# Minibinder variants against an anti-sigma regulatory factor

The binder covers a surface of the anti-sigma regulatory factor where an exposed β-strand runs beside a helix. The strand offers backbone hydrogen bonds, and both elements present nonpolar side chains flanked by polar ones. The binder is a 73-residue minibinder. All structures and binding outcomes here come from computational prediction, with nothing measured at the bench.

Target sequence: MSSTGKSAEVRLSIPADGAYIAVPRSVVGNLAARNDFTVDAIDDLRIAVDEACSLLLPHATDGVLECVFEIEPPQLTVRTSAVVPAGWTPDTTSFGWTVLTALVETAGVQTIDGKLTITVTATATAAEIL

Starting binder: PDTITLEINDPNKKGEPITIDLEVVIEDGILTRTRIVYDENGEVASKETATTPSGPRERQMSRDLVEIVEGFL

The predicted pose of the binder on its target:
Amino acid sequence: MSSTGKSAEVRLSIPADGAYIAVPRSVVGNLAARNDFTVDAIDDLRIAVDEACSLLLPHATDGVLECVFEIEPPQLTVRTSAVVPAGWTPDTTSFGWTVLTALVETAGVQTIDGKLTITVTATATAAEIL
Amino acid sequence: PDTITLEINDPNKKGEPITIDLEVVIEDGILTRTRIVYDENGEVASKETATTPSGPRERQMSRDLVEIVEGFL
């Protein structure tokens, strides 16, 4: 365990409007680039975050999307959330969900207190060399 | 006004998390953005306002907002 290897966190809240989705897409790209992800993995994460936001955007009843970026090298986790209608969950057979799961190591959905969170994780490849 | 909130918590830097609000208003072809940085007590430490002509809403606003947010990362 390293005293300098603890996770860093960036928390981002944006209006649930397509005009703002470029912001979380840029944040994940920047963070991945700083944490030794390859160019292709960076692009995949940007697409995955875009898809996660797009899935939630029409259903964000309080008009807000929240993205939490957790950096625990070599892993990057993005939790994208919104307050959604009771009982609503993403269609996991949709094209957007299929794209998201194909581009990241793990993807999951959880609802707590009416707030639905899409969690994606990716690991920088260099960590597996040893 | 629309608000983007950014909170950065880096355990390699001792001290309070950094919280920034970016308030955005577009009226009459002008984008006005106000950057508010908060201190550890939740009080305003700085507040800066800038304006720029607003181009096509999604393209210009996205670029301007991305540049501001990336400046804090």

In the starting model, the binder's first strand pairs with the target strand, with backbone hydrogen bonds from binder Thr5, Glu7 and Asn9 to target Ser13, Arg11 and Glu9, respectively. The binder's C-terminal loop lies along the target helix.

Each step edits the reference, meaning the best design so far, and is compared with it. Target residues are always labelled as such, and all other residues belong to the binder.

## 1. p.Leu6Asn and p.Arg57Lys

Introduced into the starting binder, p.Leu6Asn and p.Arg57Lys are a large setback for predicted binding. Leu6, in the first strand, lightly touches target Val10, Arg11 and Leu12, while loop residue Arg57 forms a salt bridge with target Asp17. The variant cannot be placed reliably on the target. Lysine keeps the positive charge, so a polar asparagine beside nonpolar target residues is the likelier problem, though neither edit is tested alone.

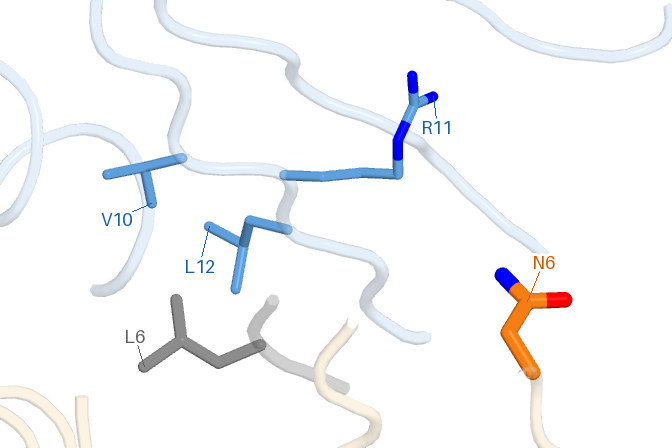
Close-up of p.Leu6Asn laid onto the reference pose, with the old side chain gray, the new one orange and target Val10, Arg11 and Leu12 blue. Throughout, dashed lines are the polar contacts of just the one model drawn; only those that persist from model to model count as bonds in the text.

## 2. p.Ile4Tyr and p.Arg57Ala

The pair p.Ile4Tyr and p.Arg57Ala is evaluated for its effect on binding, and the computed call is strongly unfavorable. Ile4, in the first strand, rests against target Ile14 and Tyr20. Tyrosine may be too bulky there, and alanine cannot keep the salt bridge to target Asp17. No dependable pose emerges, and either edit could be responsible.

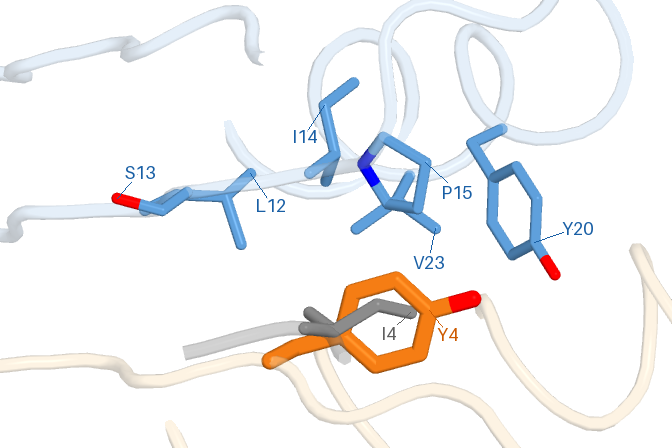
Close-up of p.Ile4Tyr with nearby target residues, including Ile14, Pro15 and Tyr20.

## 3. p.Leu6Tyr and p.Leu73Asp

The modelled grip of the variant carrying p.Leu6Tyr and p.Leu73Asp loosens sharply. In the reference, terminal Leu73 lies against target Val27 and Asn30, and its backbone hydrogen-bonds to target Arg34. The variant has no convincing placement. Aspartate brings charge to a partly nonpolar patch, and tyrosine may crowd the paired strands, but their effects cannot be separated.

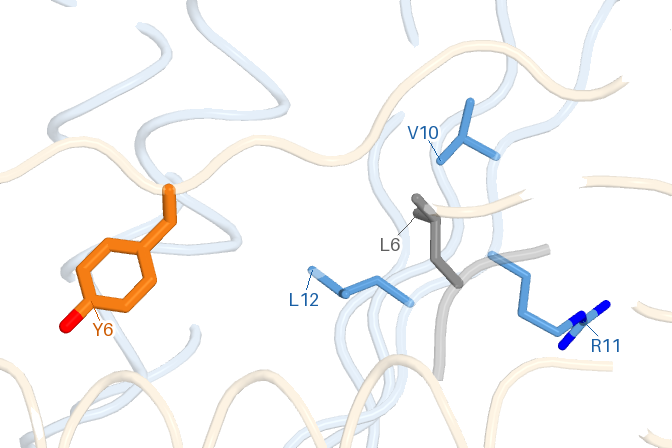
The p.Leu6Tyr edit is overlaid on the reference pose beside target Val10, Arg11 and Leu12.

## 4. p.Thr3Ile and p.Ile68Val

Once p.Thr3Ile and p.Ile68Val are introduced, the design becomes a tighter binder in the prediction. Strand position 3 only grazes target Ser13, Ile14 and Pro15 with either side chain. In the loop, Ile68 has no consistent contact, whereas the smaller Val68 brushes target Ser26 and Val27.

Phe72 gains packing against target Arg34. Meanwhile Ser62 loses its hydrogen bond to target Ala19, Val66 leaves target Ser26, and Leu73 leaves target Val27. The loop appears to settle differently, but this step alone cannot credit either edit. Both carry forward into the new reference.

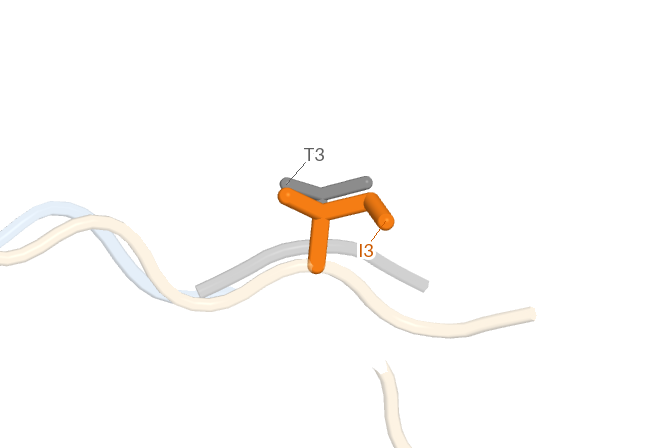
Close-up of p.Thr3Ile, with no target residue near enough to draw.

## 5. p.Leu6Gln and p.Asp64Thr

The thing to know about p.Leu6Gln with p.Asp64Thr is that the pair greatly weakens the predicted interaction. Leu6 now sits against target Leu12, while loop residue Asp64 has no lasting contact. The variant's position on the target is uncertain. Trading a nonpolar contact for a polar amide at position 6 is a plausible cause, although threonine may contribute.

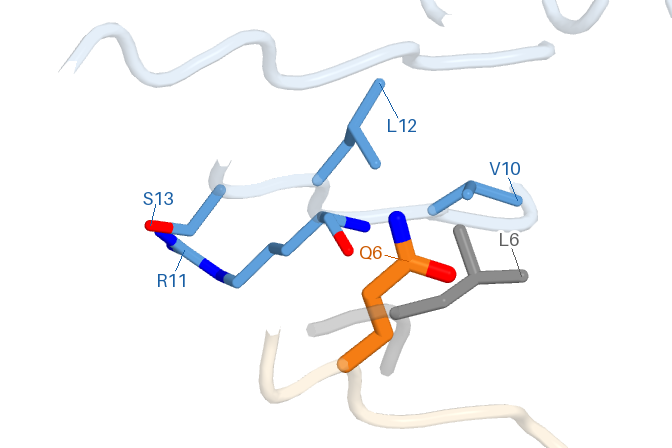
The p.Leu6Gln edit is overlaid on the reference pose beside target Val10 through Ser13.

## 6. p.Leu65Tyr

Introduced into the reference, p.Leu65Tyr is a setback for predicted binding. Both leucine and tyrosine at this loop position contact target Val23, but the variant loses the packing of Phe72 against target Arg34. The larger ring may fit the helix surface less well and disturb the loop farther along.

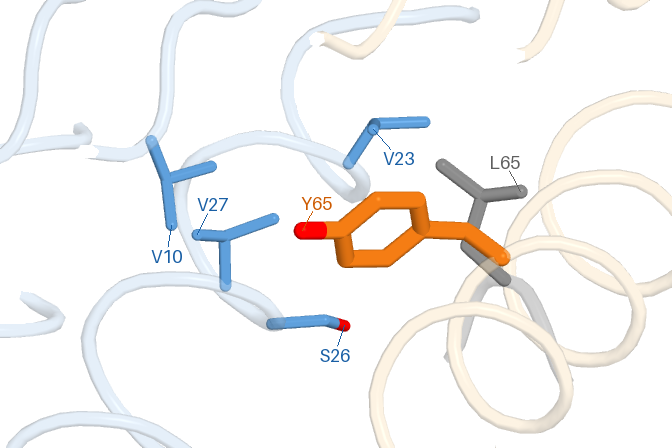
Close-up of p.Leu65Tyr with target Val10, Val23, Ser26 and Val27.

## 7. p.Asp64Tyr

When p.Asp64Tyr is evaluated for binding, the computed call is unfavorable. Neither side chain holds a contact with the target. Elsewhere, Ser62 regains its hydrogen bond to the backbone of target Ala19, Val66 and Glu70 engage target Ser26, and Phe72 leaves target Arg34. These mixed changes do not clearly explain the decline.

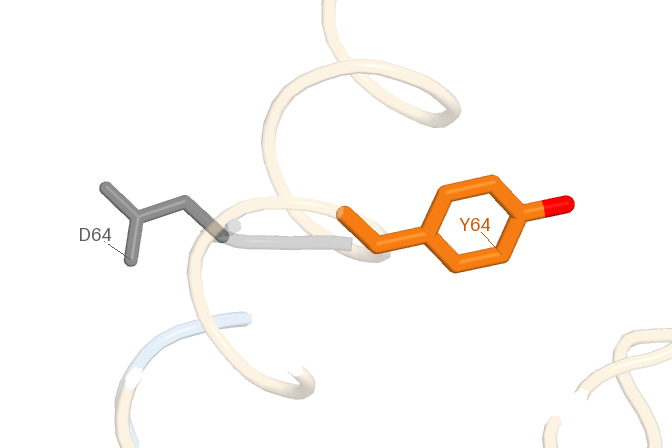
The p.Asp64Tyr edit is shown with the reference laid onto the variant's pose and no target residue within drawing range.

## 8. p.Asp64Asn and p.Phe72Leu

With p.Asp64Asn and p.Phe72Leu, the binder's predicted grip loosens. Position 64 stays out of contact. Phe72, near the end of the loop, lies against target Arg34, but Leu72 finds no steady partner. New packing of Ile26 against target Tyr20 and a backbone hydrogen bond from Leu73 to target Arg34 apparently do not compensate. An aromatic ring may suit this end of the helix better, though the edits are not separated here.

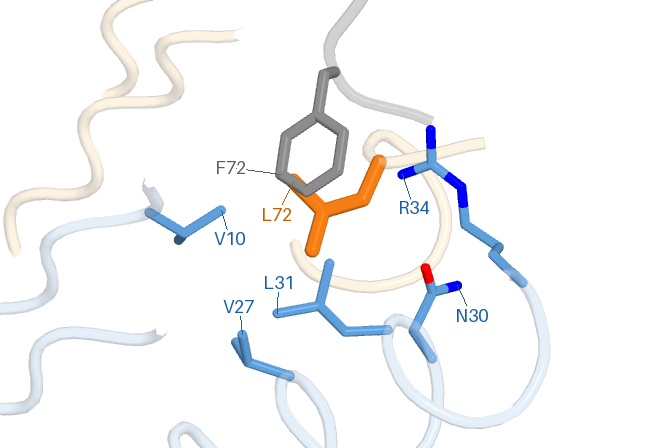
Close-up of p.Phe72Leu with target Val10, Val27, Asn30, Leu31 and Arg34.

## 9. p.Leu6Glu and p.Leu65Glu

Once p.Leu6Glu and p.Leu65Glu are introduced, the design is expected to be a far weaker binder. In the reference, Leu6 meets target Leu12 and Leu65 meets target Val23. The variant yields no trustworthy pose. Burying a carboxylate against nonpolar side chains is costly, and that penalty could apply at either site or both.

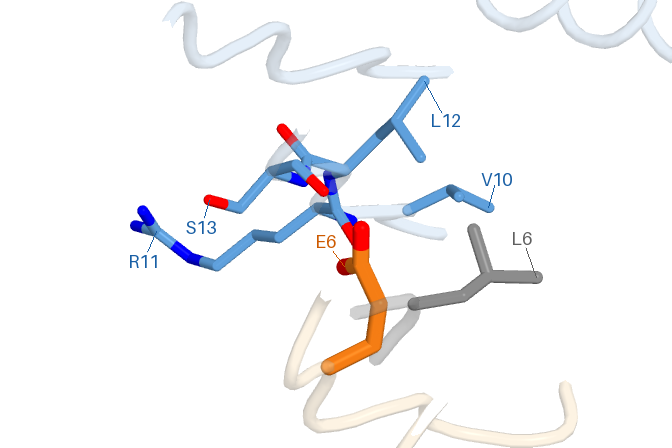
The p.Leu6Glu edit is overlaid on the reference pose beside target Val10 through Ser13.

## 10. p.Val24Ile and p.Arg33Pro

Together, p.Val24Ile and p.Arg33Pro greatly weaken the modelled interaction. In the second strand, Val24 only skims target Tyr20, whereas Ile24 presses against it. Position 33, in the third strand, has no regular target contact in either design.

The binder shifts, bringing Ile4 and Leu31 onto target Val23 and Ile26 onto target Tyr20. However, Thr5 loses its backbone hydrogen bond to target Ser13, Met61 leaves target Tyr20, and Phe72 leaves target Arg34. Proline may distort the binder's own sheet, though its effect is not isolated. Added packing does not guarantee a better design.

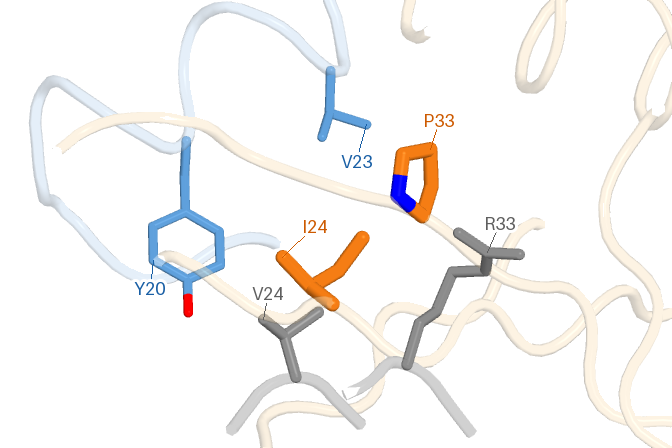
Close-up of p.Val24Ile and p.Arg33Pro with target Tyr20 and Val23.

## 11. p.Asp64Asn

Introduced alone, p.Asp64Asn is a roughly neutral change for predicted binding and is not carried forward. Position 64 again has no stable contact. Val66 gains packing against target Val23 and Leu73 gains a backbone hydrogen bond to target Arg34, while Met61, Leu65 and Phe72 lose their packing against target Tyr20, Val23 and Arg34, respectively.

This points to p.Phe72Leu as the likely liability in step 8. Losing the contact with target Arg34 cannot be the whole reason, since it also disappears here.

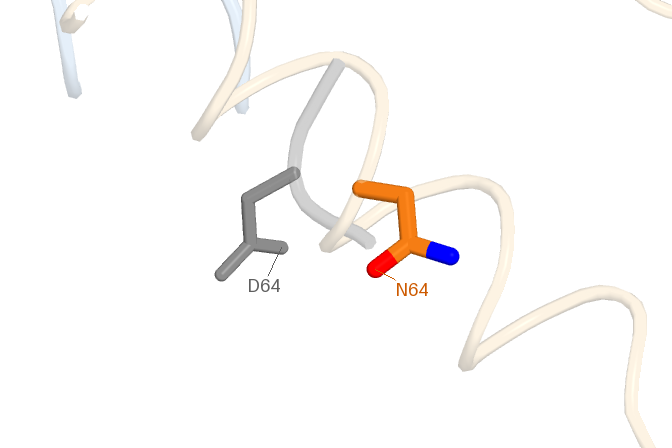
The p.Asp64Asn edit is shown with the reference laid onto the variant's pose and no target residue close enough to appear.

## 12. p.Thr5Ile and p.Glu7Pro

For p.Thr5Ile with p.Glu7Pro, the computed call on binding is strongly unfavorable. Thr5 and Glu7 pair through their backbones with target Ser13 and Arg11, and the variant has no well-defined binding position. Proline lacks an amide hydrogen and fits poorly within a β-strand, so it probably disrupts the pairing. Isoleucine usually suits strands, but its own effect is unknown.

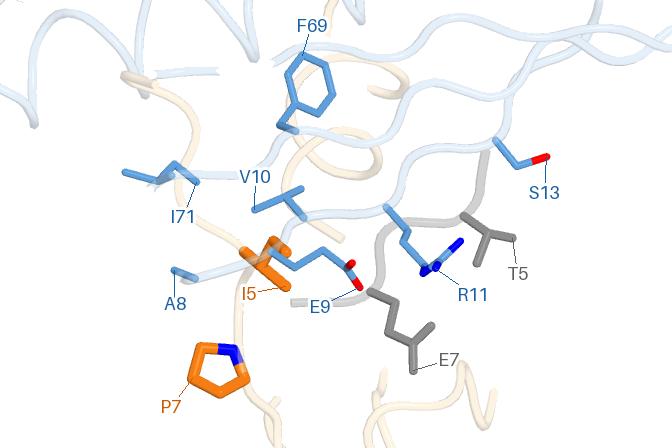
The p.Thr5Ile and p.Glu7Pro edits are overlaid on the reference pose near target residues including Glu9, Val10, Arg11 and Ser13.

## 13. p.Ile4Arg

The predicted grip of the p.Ile4Arg variant loosens drastically. Ile4 nestles against target Ile14 and Tyr20, and with arginine there the binder cannot be placed with confidence. This single edit shows that position 4 matters, probably because the site needs a compact nonpolar side chain and cannot house a long, charged one.

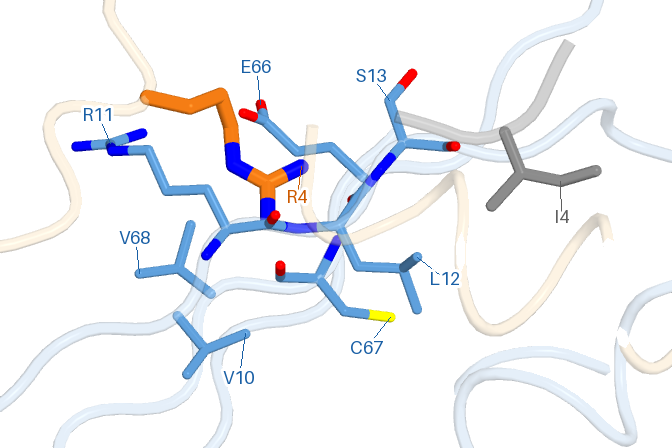
The p.Ile4Arg edit is overlaid on the reference pose, with target Val10 through Ser13 and target Glu66 through Val68 drawn.

## 14. p.Leu65Lys

Once p.Leu65Lys is introduced, the design becomes a much weaker binder in the prediction. Leu65 contacts target Val23, while the lysine variant finds no reliable pose. Charge seems poorly tolerated on this nonpolar part of the helix, consistent with the glutamate variant in step 9. The uncharged tyrosine of step 6 costs less.

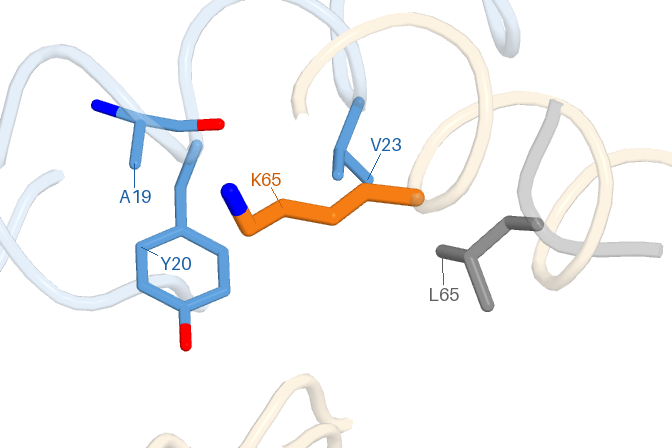
The p.Leu65Lys edit is overlaid on the reference pose beside target Ala19, Tyr20 and Val23.

## 15. p.Ile3Thr

The thing to know about p.Ile3Thr is that it strengthens the predicted interaction. Either residue only grazes target Ser13, Ile14 and Pro15, so local contacts do not explain the gain. The pose shifts: Glu58 packs against target Ala19 while nearing the like-charged target Asp17, and Ser62 hydrogen-bonds to the backbone of target Ala19. Pro11 leaves target Ser7, and Phe72 leaves target Arg34.

This variant becomes the reference. It differs from the start only by p.Ile68Val, which therefore earns the credit for step 4.

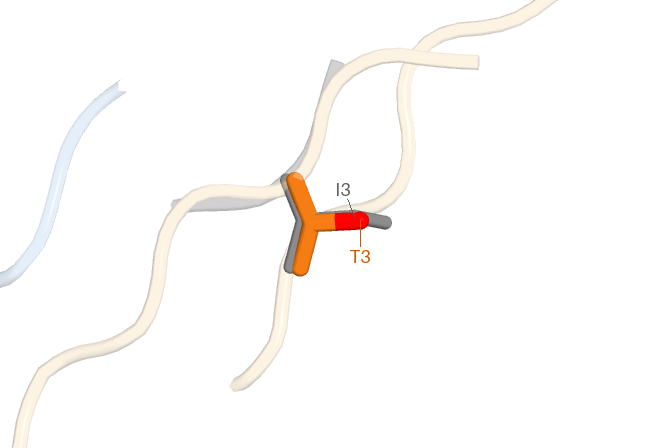
Close-up of p.Ile3Thr, with no target residue near enough to draw.

## 16. p.Asn9Tyr and p.Ile26Leu

Introduced into this reference, p.Asn9Tyr and p.Ile26Leu are a setback for modelled binding. Tyr9 keeps the first strand's backbone hydrogen bond to target Glu9 and adds packing against target Glu9 and Arg11. In the second strand, Leu26 loses the light touch that Ile26 has on target Tyr20.

Pro11 regains target Ser7, and Glu70 hydrogen-bonds to target Asn30. Asp10, Glu58 and Ser62 part from target Ala8, Asp17 and Ala19, respectively. These exchanges give no clear cause for the decline.

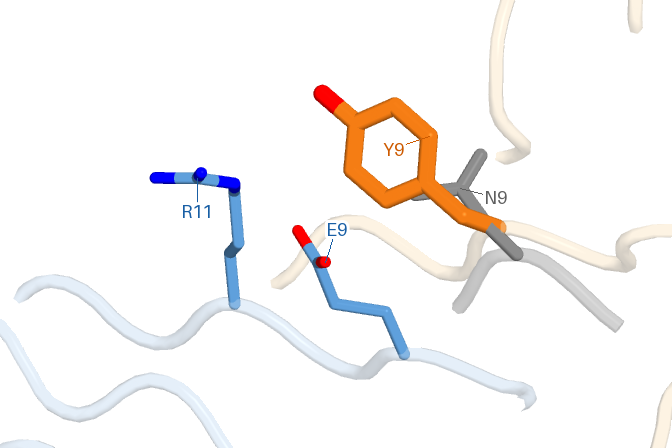
Close-up of p.Asn9Tyr with target Glu9 and Arg11.

## 17. p.Asp2Tyr and p.Leu73Glu

The pair p.Asp2Tyr and p.Leu73Glu is evaluated for binding, and the computed call is strongly unfavorable. Asp2, at the start of the first strand, rests against target Pro15 and Tyr20 and hydrogen-bonds to the latter. Leu73 lies against target Val27 and Asn30, with a backbone hydrogen bond to target Arg34. No credible pose results. Tyrosine may spoil a compact polar contact, and glutamate may be as ill-suited to position 73 as aspartate could be in step 3.

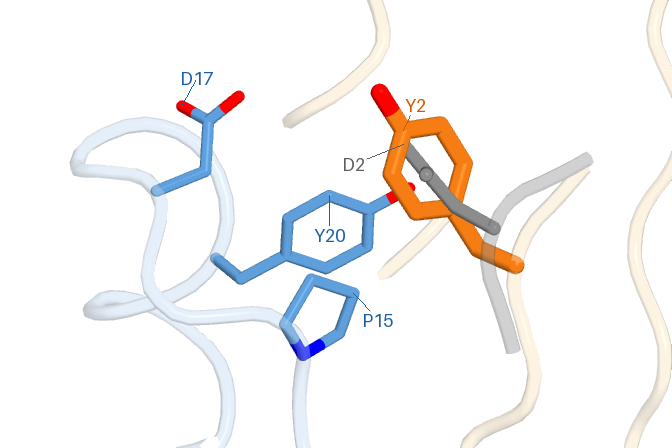
Close-up of p.Asp2Tyr with target Pro15, Asp17 and Tyr20.

## 18. p.Asp10Gly

The predicted grip of the p.Asp10Gly variant tightens greatly. Asp10, near the end of the first strand, packs against target Ala8, whereas Gly10 only brushes target Ser7 and Ala8. The binder repositions so that Met61 meets target Val23 and Val68 settles against target Val27 and Asn30. Glu58 moves away from the like charge of target Asp17, and both Glu58 and Ser62 release target Ala19.

Glycine's backbone freedom, or the removal of a charge, may let the binder seat better along the helix. The edit is kept.

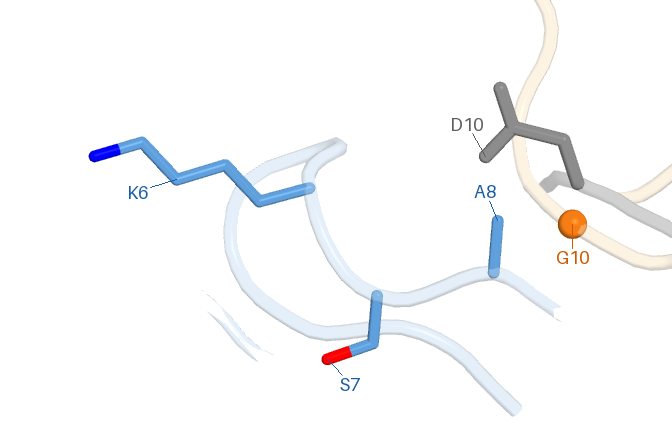
Close-up of p.Asp10Gly with target Lys6, Ser7 and Ala8.

## The resulting design

The best design overall is the step 18 variant, which carries p.Asp10Gly and p.Ile68Val. Its predicted binding is far better than that of the start, and its interface is modelled with confidence.

Final binder: PDTITLEINGPNKKGEPITIDLEVVIEDGILTRTRIVYDENGEVASKETATTPSGPRERQMSRDLVEVVEGFL

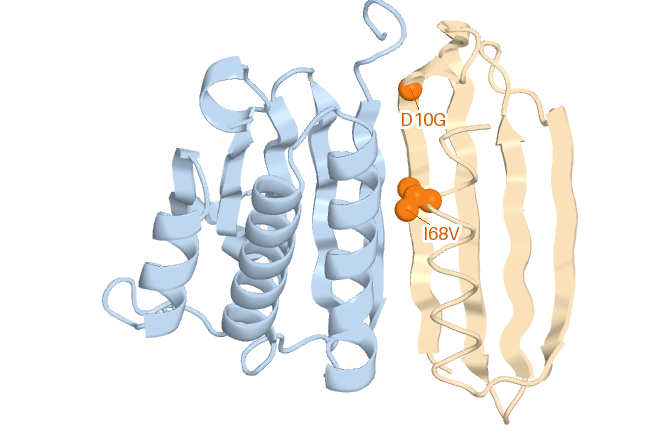
The whole final complex is shown with the target pale blue, the binder pale orange and side chains that differ from the start as orange spheres.

## What this target wants from a binder

Along the target strand, the predictions favor unbroken backbone pairing from binder positions 5, 7 and 9, supported by aliphatic side chains. Ile4 sits against target Ile14, Pro15 and Tyr20, Leu6 against target Val10 and Leu12, and Ile8 against target Val10. Asp2 adds a hydrogen bond to target Tyr20, and glycine is preferred to aspartate at position 10.

Along the target helix, they favor moderately sized nonpolar residues: Met61 on target Tyr20 and Val23, Leu65 on target Val23, and Val68 on target Val27 and Asn30. The aromatic Phe72 covers target Val10, Leu31 and Arg34, while the backbone of Gly71 hydrogen-bonds to target Arg34.

The predictions argue most directly against arginine at position 4, lysine or tyrosine at 65, tyrosine at 64 and isoleucine at 3. With less certainty, because the edits come in pairs, they also disfavor polar or bulky replacements for Leu6, proline within the strands, leucine at 72 and acidic residues at 73.